# Shaping a nanobody against a histidine kinase

The target, a histidine kinase from Flavobacteriaceae (possibly a single domain): MSKHDFESAITKLISLKNSFDVFLKNNASQDSFEKIESDTEFGKAVAEIFNENKDNPNAKNLDFQYKKLIQIANDIQHLKTVNDNTLPDWLEDELEAVFKKIKDLLAILEKELN

The starting binder, a nanobody of 126 residues: QVQLQESGGGLVQAGGSLRLSCAASGNIGFTSWTGWYRQAPGKERELVASIFRAGYTAYADSVKGRFTISRDNAKNTVYLQMNSLKPEDTAVYYCAASYWNLGGGGGLGNNRDLYWGQGTQVTVSS

In silico complex, binder last:
């Protein structure tokens, strides 16, 4: 039975975080948002973990937090279409907290599942 | 699925006020944002105001100071208070909302689930 590859999942999370950093640095442009959408490798890792561990509360929360990341990117893009030039602190704080929570959940799941 | 129903449109004299409502029903998940759009005859639909899950609001320059968006979470209703109306505000007004849907495995793509109302006519006569 193969174990989940949490080292690879963390590498993919770092890649996704870099895509978000580019998105924020480029004032939430459509091109940089499309880069987030096309960075599917972490989402695949989350899906694998969740689908094999559907009753695990930490796997459920990992899936929820990942979907929350994608929704936060949508929120930022939507805000920019209203012609608001400044990102509010609550969005930046929420994004930072979600990435931290995902990292913490991966560490917990690694101990639980491997 | 979520259903959005606008109300409160009508005919009003320039300088007057109207309050639009957007009531949400159905399998309501977590709201990310609700926005008001408008479309005048022969023009593209434009976003005029939005309210986000934390209560932050944003407005197009053309309506700042005249329009106010607000939310009543107990009623799942978003309002657009429109004051100092001008003939150029004449349009069909639509509400739209983005909601999270919980559960399932990780998505490989964008889950932009936008839900739209059917629209309410606002006519401002000079």
């Amino acid at each position: 039975m193969s174990k989940h590859d949490f080292e690879s999942a963390i590498t993919k999370l770092i890649s996704l975080k870099n895509s978000f950093d580019v998105f924020l640095k480029n004032n939430a442009s459509q091109d940089s948002f499309e880069k987030i959408e096309s960075d599917t490798e972490f989402g695949k890792a989350v899906a694998e973990i969740f689908n094999e561990n559907k009753d695990n509360p930490n796997a459920k929360n990992l899936d929820f937090q990942y979907k929350k990341l994608i929704q936060i990117a949508n929120d930022i893009q939507h805000l920019k279409t209203v012609n608001d030039n400044t990102l509010p602190d609550w969005l930046e704080d929420e994004l930072e907290a979600v990435f931290k929570k995902i990292k913490d959940l991966l560490a917990i799941l690694e101990k639980e599942l491997n | 699925q979520v259903q959005l129903q606008e109300s409160g449109g009508g005919l009003v004299q320039a300088g007057g006020s109207l309050r639009l409502s957007c009531a949400a029903s159905g399998n309501i998940g977590f709201t990310s944002w609700t926005g008001w759009y408008r479309q005048a005859p022969g023009k593209e639909r434009e976003l005029v105001a939005s309210i986000f899950r934390a209560g932050y609001t944003a407005y197009a320059d053309s309506v700042k100071g005249r329009f106010t968006i607000s939310r009543d979470n107990a009623k799942n209703t978003v309002y657009l208070q429109m004051n100092s109306l001008k003939p150029e505000d004449t349009a069909v007004y639509y509400c739209a909302a983005s909601y999270w849907n919980l559960g399932g495995g990780g998505g490989l793509g964008n889950n932009r689930d936008l839900y739209w109302g059917q629209g309410t006519q606002v006519t401002v006569s000079s």

The site on the target was mostly helical, mixing charged and polar residues such as Lys67, Gln71, Asn74, Asp75, His78 and Glu94 with nonpolar ones such as Phe64, Leu79 and Trp90. Numbering is sequential along each chain and follows no antibody scheme.

All structures, and all verdicts on whether binding rose, fell or held, were computed rather than measured. Each candidate was made from the best design so far, called the baseline. The first baseline, the starting nanobody, could not be placed reliably on the target.

## 1. S32R/W33Y

Both substitutions fell in the binder's first binding loop, CDR1, where the contacts of Ser32 and Trp33 were unknown. What S32R/W33Y did, basically, was reduce predicted binding. This candidate also lacked a dependable pose, so no contacts could explain the result, and it was dropped.

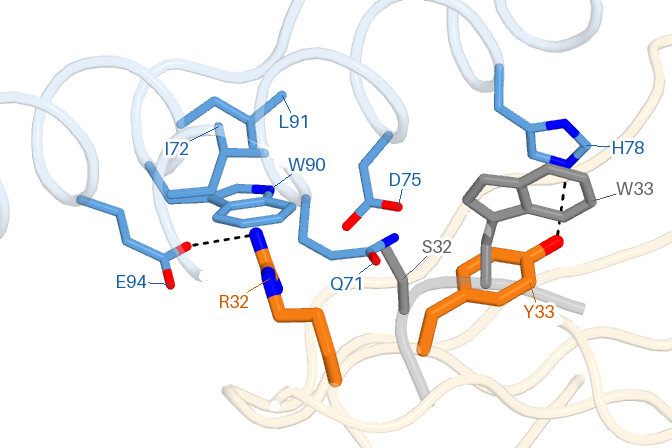
S32R/W33Y near target Gln71, Asp75, His78 and Glu94, with old side chains gray, new ones orange and target residues blue. Each close-up shows one of several predicted models, with close polar atoms joined by dashes; only those that persist from model to model count as bonds in the text.

## 2. S32N/W33L

The same serine and tryptophan became asparagine and leucine. Within the binder, this change decreased its computed affinity for the target. The placement remained uncertain, leaving the cause open, and the starting design stayed the baseline.

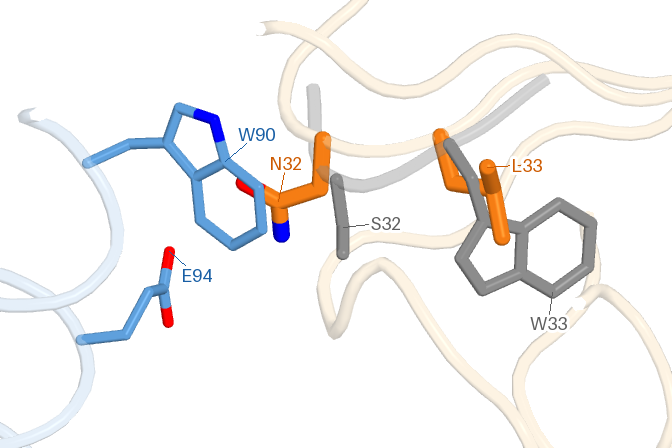
S32N/W33L near target Trp90 and Glu94, with the old binder laid onto the new pose.

## 3. G103S/L108F

The binder's Gly103 and Leu108, both in CDR3, had no known partners. Note: G103S/L108F was expected to strengthen the complex, and it became the baseline.

A credible pose now emerged, with Phe108 against target Thr40 and Gly43, and Ser103 grazing target Lys67. A glycine on the target leaves room for an aromatic ring, while serine may have restrained the glycine-rich binder loop. Either could have helped.

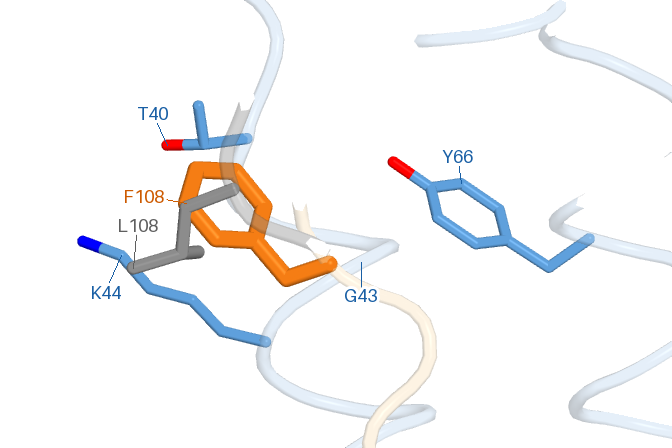
L108F beside target Thr40, Gly43, Lys44 and Tyr66.

## 4. S32N/F52R

The binder's Ser32 hydrogen-bonded to target Gln71 and Asp75, and its Phe52, in CDR2, nestled among target Asp75, His78, Leu79 and Trp90. Probably, S32N/F52R left the modelled binder holding the target far less tightly, and it was discarded.

No reliable pose survived. Arginine may have been costly to bury in a largely nonpolar patch, even beside an aspartate, although S32N had also appeared in an earlier loss.

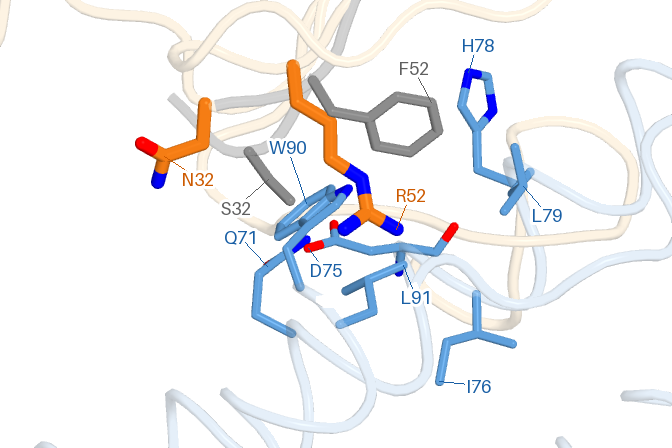
S32N/F52R laid onto the baseline pose, near target Gln71, Asp75, His78, Leu79 and Trp90.

## 5. Y56D/G106P

Tyr56 in CDR2 rested on target Leu79, Pro88 and Trp90 and hydrogen-bonded to target Asp84. Gly106 in CDR3 bonded backbone to backbone with target Ala47. In summary, the direction of predicted binding for Y56D/G106P was steeply downward, so the baseline stood.

The pose became uncertain. Aspartate could hardly cover the nonpolar surface that a ring had, and proline, rigid and without a backbone NH, may have disrupted the main-chain pairing.

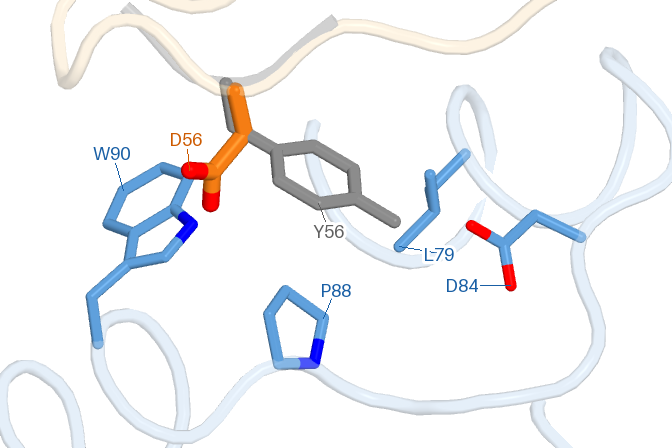
Y56D laid onto the baseline pose, near target Leu79, Asp84, Pro88 and Trp90.

## 6. W33T/F52H

The binder's Trp33 hydrogen-bonded to target Asn74 and leaned on target His78, part of the patch that Phe52 covered. Per the model, W33T/F52H probably lowered affinity a great deal, and it was rejected.

The candidate could not be positioned with confidence. Replacing both large rings with smaller, more polar groups plausibly stripped the packing around target His78.

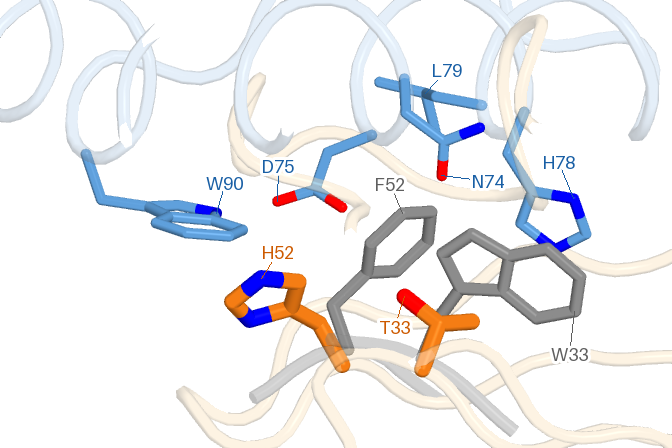
W33T/F52H laid onto the baseline pose, near target Asn74, His78, Leu79 and Trp90.

## 7. S50R/G107K

Ser50 in CDR2 sat against target His78 and hydrogen-bonded to it, while Gly107 in CDR3 brushed target Ala47 and Tyr66. What S50R/G107K did, basically, was cut predicted binding sharply. It was set aside.

No trustworthy placement remained. Long, charged side chains may simply not have fitted where such small residues had been.

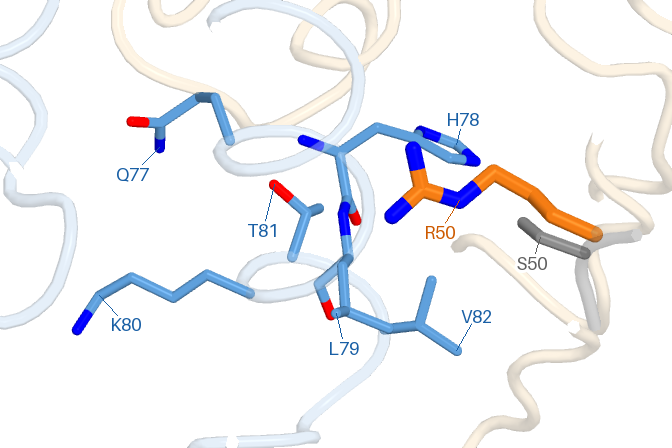
S50R laid onto the baseline pose, near target His78, Leu79, Thr81 and Val82.

## 8. S50N/G107A

The same binder positions, facing target His78 and Ala47 respectively, received asparagine and alanine. This change decreased the binder's expected affinity, and the baseline was retained.

The pose was again unreliable, though the penalty was smaller than with arginine and lysine. That pattern suggested limited room at one or both positions.

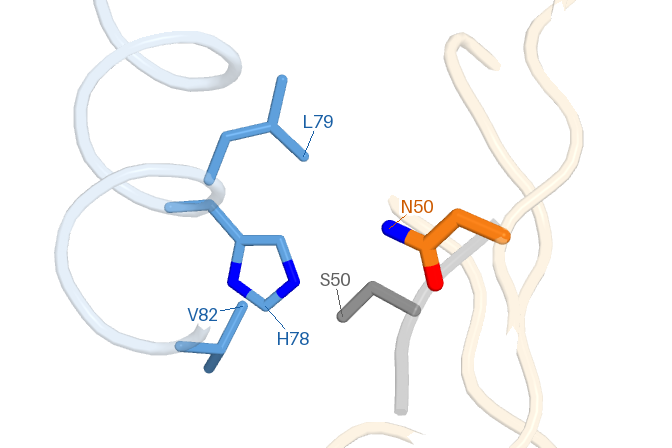
S50N beside target His78, Leu79 and Val82.

## 9. F52W/Y59V

In CDR2, Phe52 covered the patch around target Leu79 and Trp90, whereas Tyr59 only skimmed target Val82. Note: F52W/Y59V was expected to weaken the complex, and it was not kept.

New contacts could not be assigned. Tryptophan may have been too bulky for the space, but the loss of Tyr59 could also have mattered.

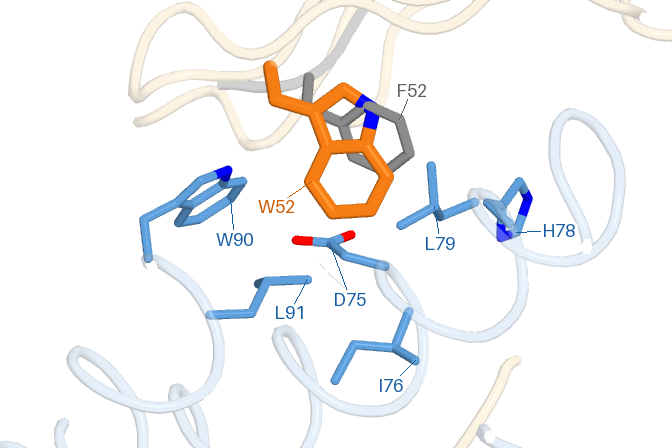
F52W among target Asp75, His78, Leu79 and Trp90.

## 10. W100L/G104P

In CDR3, Trp100 lay across target Phe64, Lys68 and Gln71, and the Gly104 backbone hydrogen-bonded to target Lys67. Probably, W100L/G104P left the modelled binder gripping more tightly. It became the baseline.

Leu100 met target Gln71 and Asn74, Pro104 met target Phe50, and binder Leu102 reached target Ile70. The binder's Ser32 left target Gln71 and, like its Ser98, bonded to target Asn74, while Phe52 lost target Trp90. A less bulky, stiffer loop may have seated better.

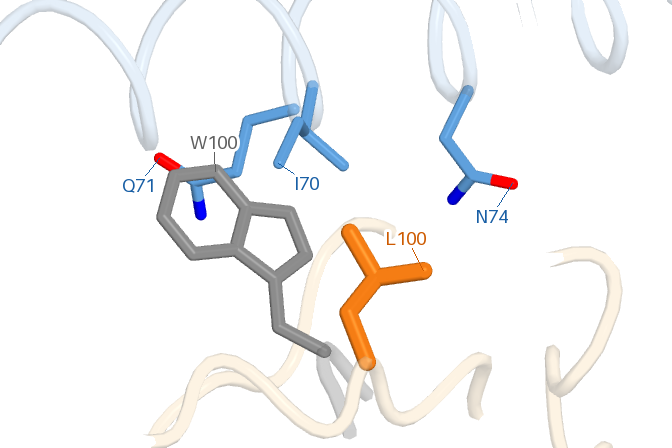
W100L near target Ile70, Gln71 and Asn74, with the old binder laid onto the new pose.

## 11. L100E/G105N

The binder's Leu100 touched target Gln71 and Asn74, and its Gly105 backbone hydrogen-bonded to target Asp63. In summary, computed binding moved strongly downward with L100E/G105N, and the baseline held.

The candidate had no settled pose. Glutamate may have brought negative charge too near target Asp75, or the loop may have needed glycine's flexibility at 105.

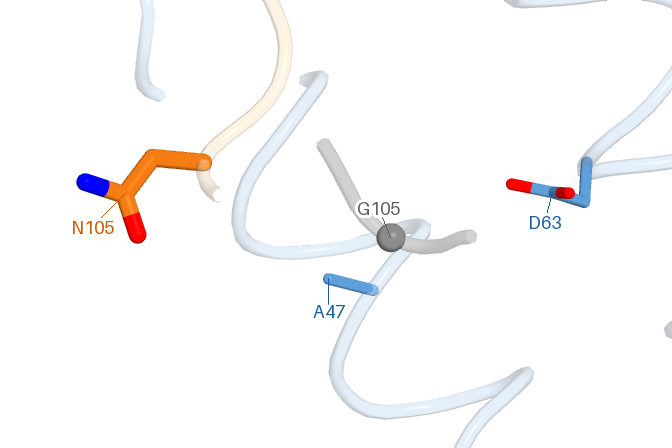
G105N laid onto the baseline pose, near target Ala47 and Asp63.

## 12. W33Y/L102Y

Trp33 in CDR1 pressed on target His78, and Leu102 in CDR3 on target Lys67 and Ile70. Per the model, W33Y/L102Y probably lowered affinity severely, so it was dropped.

Confidence in the pose vanished. Every candidate replacing Trp33 had lost ground, hinting that its large ring mattered, but each carried another substitution, and here Tyr102 might have crowded the helix.

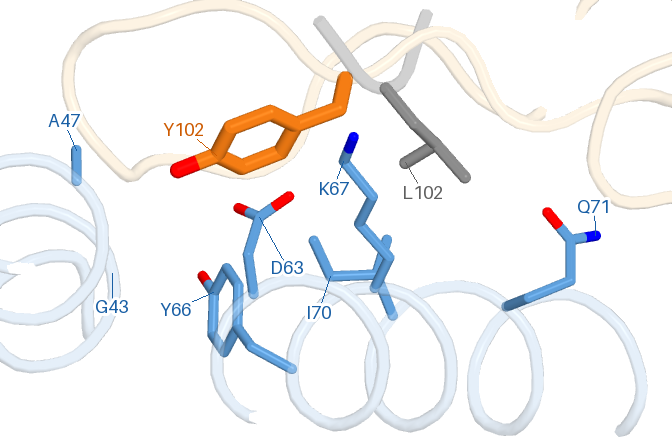
L102Y near target Asp63, Tyr66, Lys67 and Ile70.

## 13. A54N/S98N

Ala54 in CDR2 touched target Trp90, and Ser98 in CDR3 hydrogen-bonded to target Asn74. What A54N/S98N did, basically, was boost predicted binding, making it the baseline.

The pose shifted. Asn54 stayed on target Trp90, and Asn98 bonded to target Gln71. Ser32 returned from target Asn74 to Gln71, Trp33 regained target Asn74, and Tyr56 lost target Leu79 and Asp84. The benefit may have come from this rearranged polar network as a whole.

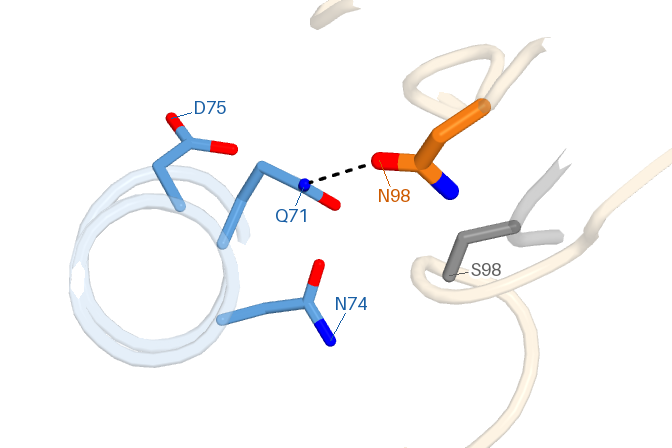
S98N beside target Gln71, Asn74 and Asp75.

## 14. N101P/L102T

In CDR3, Asn101 made glancing contact with target Lys67, and Leu102 now rested on target Phe64. Within the binder, N101P/L102T increased its computed affinity, and it was carried forward.

Pro101 only grazed target Lys67 and Gln71, Thr102 had no lasting partner, and the Ser103 backbone lost a hydrogen bond to target Lys67. The contacts did not explain the gain; proline may have helped preorganize the loop.

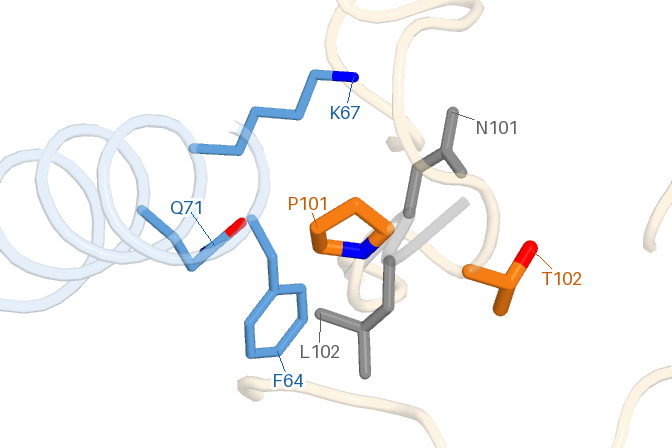
N101P/L102T near target Phe64, Lys67 and Gln71.

## 15. L100P/N110S

Also in CDR3, Leu100 lay against target Gln71, while Asn110 had no consistent target contact. Note: L100P/N110S was expected to weaken the complex, so the baseline remained.

Pro100 still touched target Gln71, and Ser110 stayed free. The Thr102 backbone bonded to target Lys67 and Phe108 reached target Ile36 and Glu37, but Trp33 lost its hold on target Asn74 and Asp75. Consecutive prolines may have reshaped the loop at Trp33's expense.

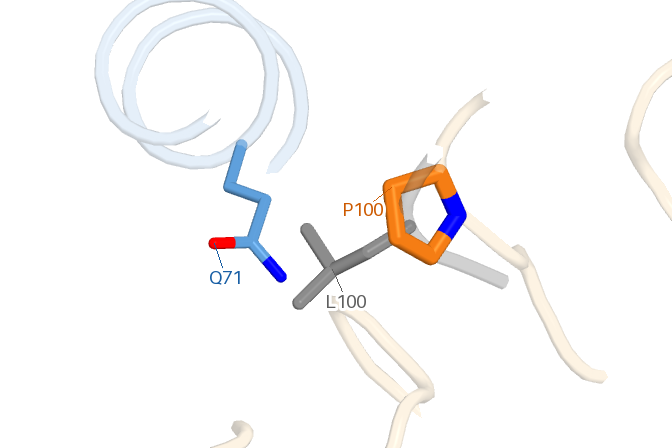
L100P beside target Gln71, with the old binder laid onto the new pose.

## 16. S32R/L114T

Ser32 in CDR1 hydrogen-bonded to target Gln71 and Asp75, and Leu114 in CDR3 had no regular partner. Probably, S32R/L114T left the modelled binder bound more tightly, and it became the baseline.

Arg32 lay along target Gln71 and formed salt bridges with target Asp75 and Glu94, while Thr114 brushed target Asn74. The binder's framework Tyr37 engaged target His78, and Tyr56 bonded to target Asn83. In exchange, binder Trp33 and Arg53 lost target Asp75, and binder Leu47 lost target Thr81.

Charge pairing was a plausible cause, though neither substitution was tested alone. The earlier loss with S32R may have reflected its companion, W33Y, or the unsettled starting design.

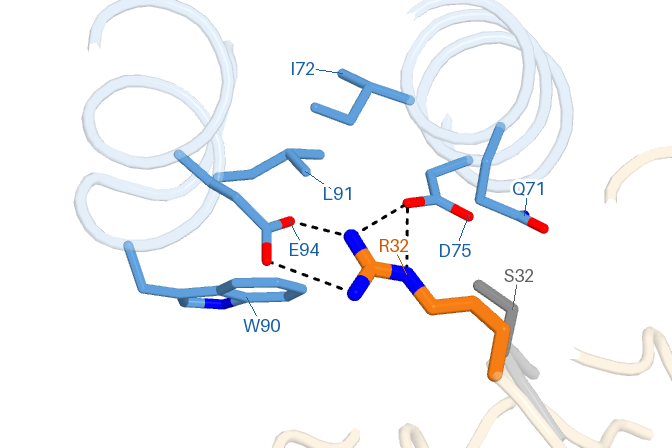
S32R near target Gln71, Asp75, Trp90 and Glu94.

## What the target wants from a binder

Candidate 16 was the best overall. It carried S32R/A54N/S98N/W100L/N101P/L102T/G103S/G104P/L108F/L114T and was predicted to bind far better than the start, with moderate confidence in its interface.

Its sequence: QVQLQESGGGLVQAGGSLRLSCAASGNIGFTRWTGWYRQAPGKERELVASIFRNGYTAYADSVKGRFTISRDNAKNTVYLQMNSLKPEDTAVYYCAANYLPTSPGGGFGNNRDTYWGQGTQVTVSS

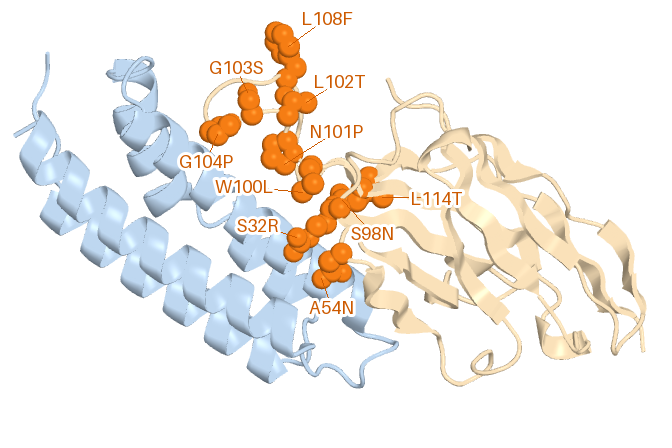
The whole final complex, with the target pale blue, the binder pale orange and side chains that differ from the start as orange spheres.

The predictions favored an aromatic core on the binder: Trp33 against target His78, and Phe52 and Tyr56 over target Leu79 and Trp90. A small Ser50 and framework Tyr37 and Leu47 completed the binder's enclosure of that histidine.

Beside this core, they favored matched charges and hydrogen bonds. Binder Arg32 paired with target Asp75 and Glu94, and binder Arg112 with target Glu37. The binder's Asn98 bonded to target Gln71, and its Asn111 to the backbone of target Lys67. In CDR3, favored designs carried Leu100, Phe108 and prolines at 101 and 104, the last resting on target Phe64.

The predictions disfavored candidates that replaced the core aromatics, enlarged binder positions 50 and 107, put acidic residues at 56 or 100, or placed proline at 100 or 106. Because substitutions always came in pairs, each single-position preference remains an inference.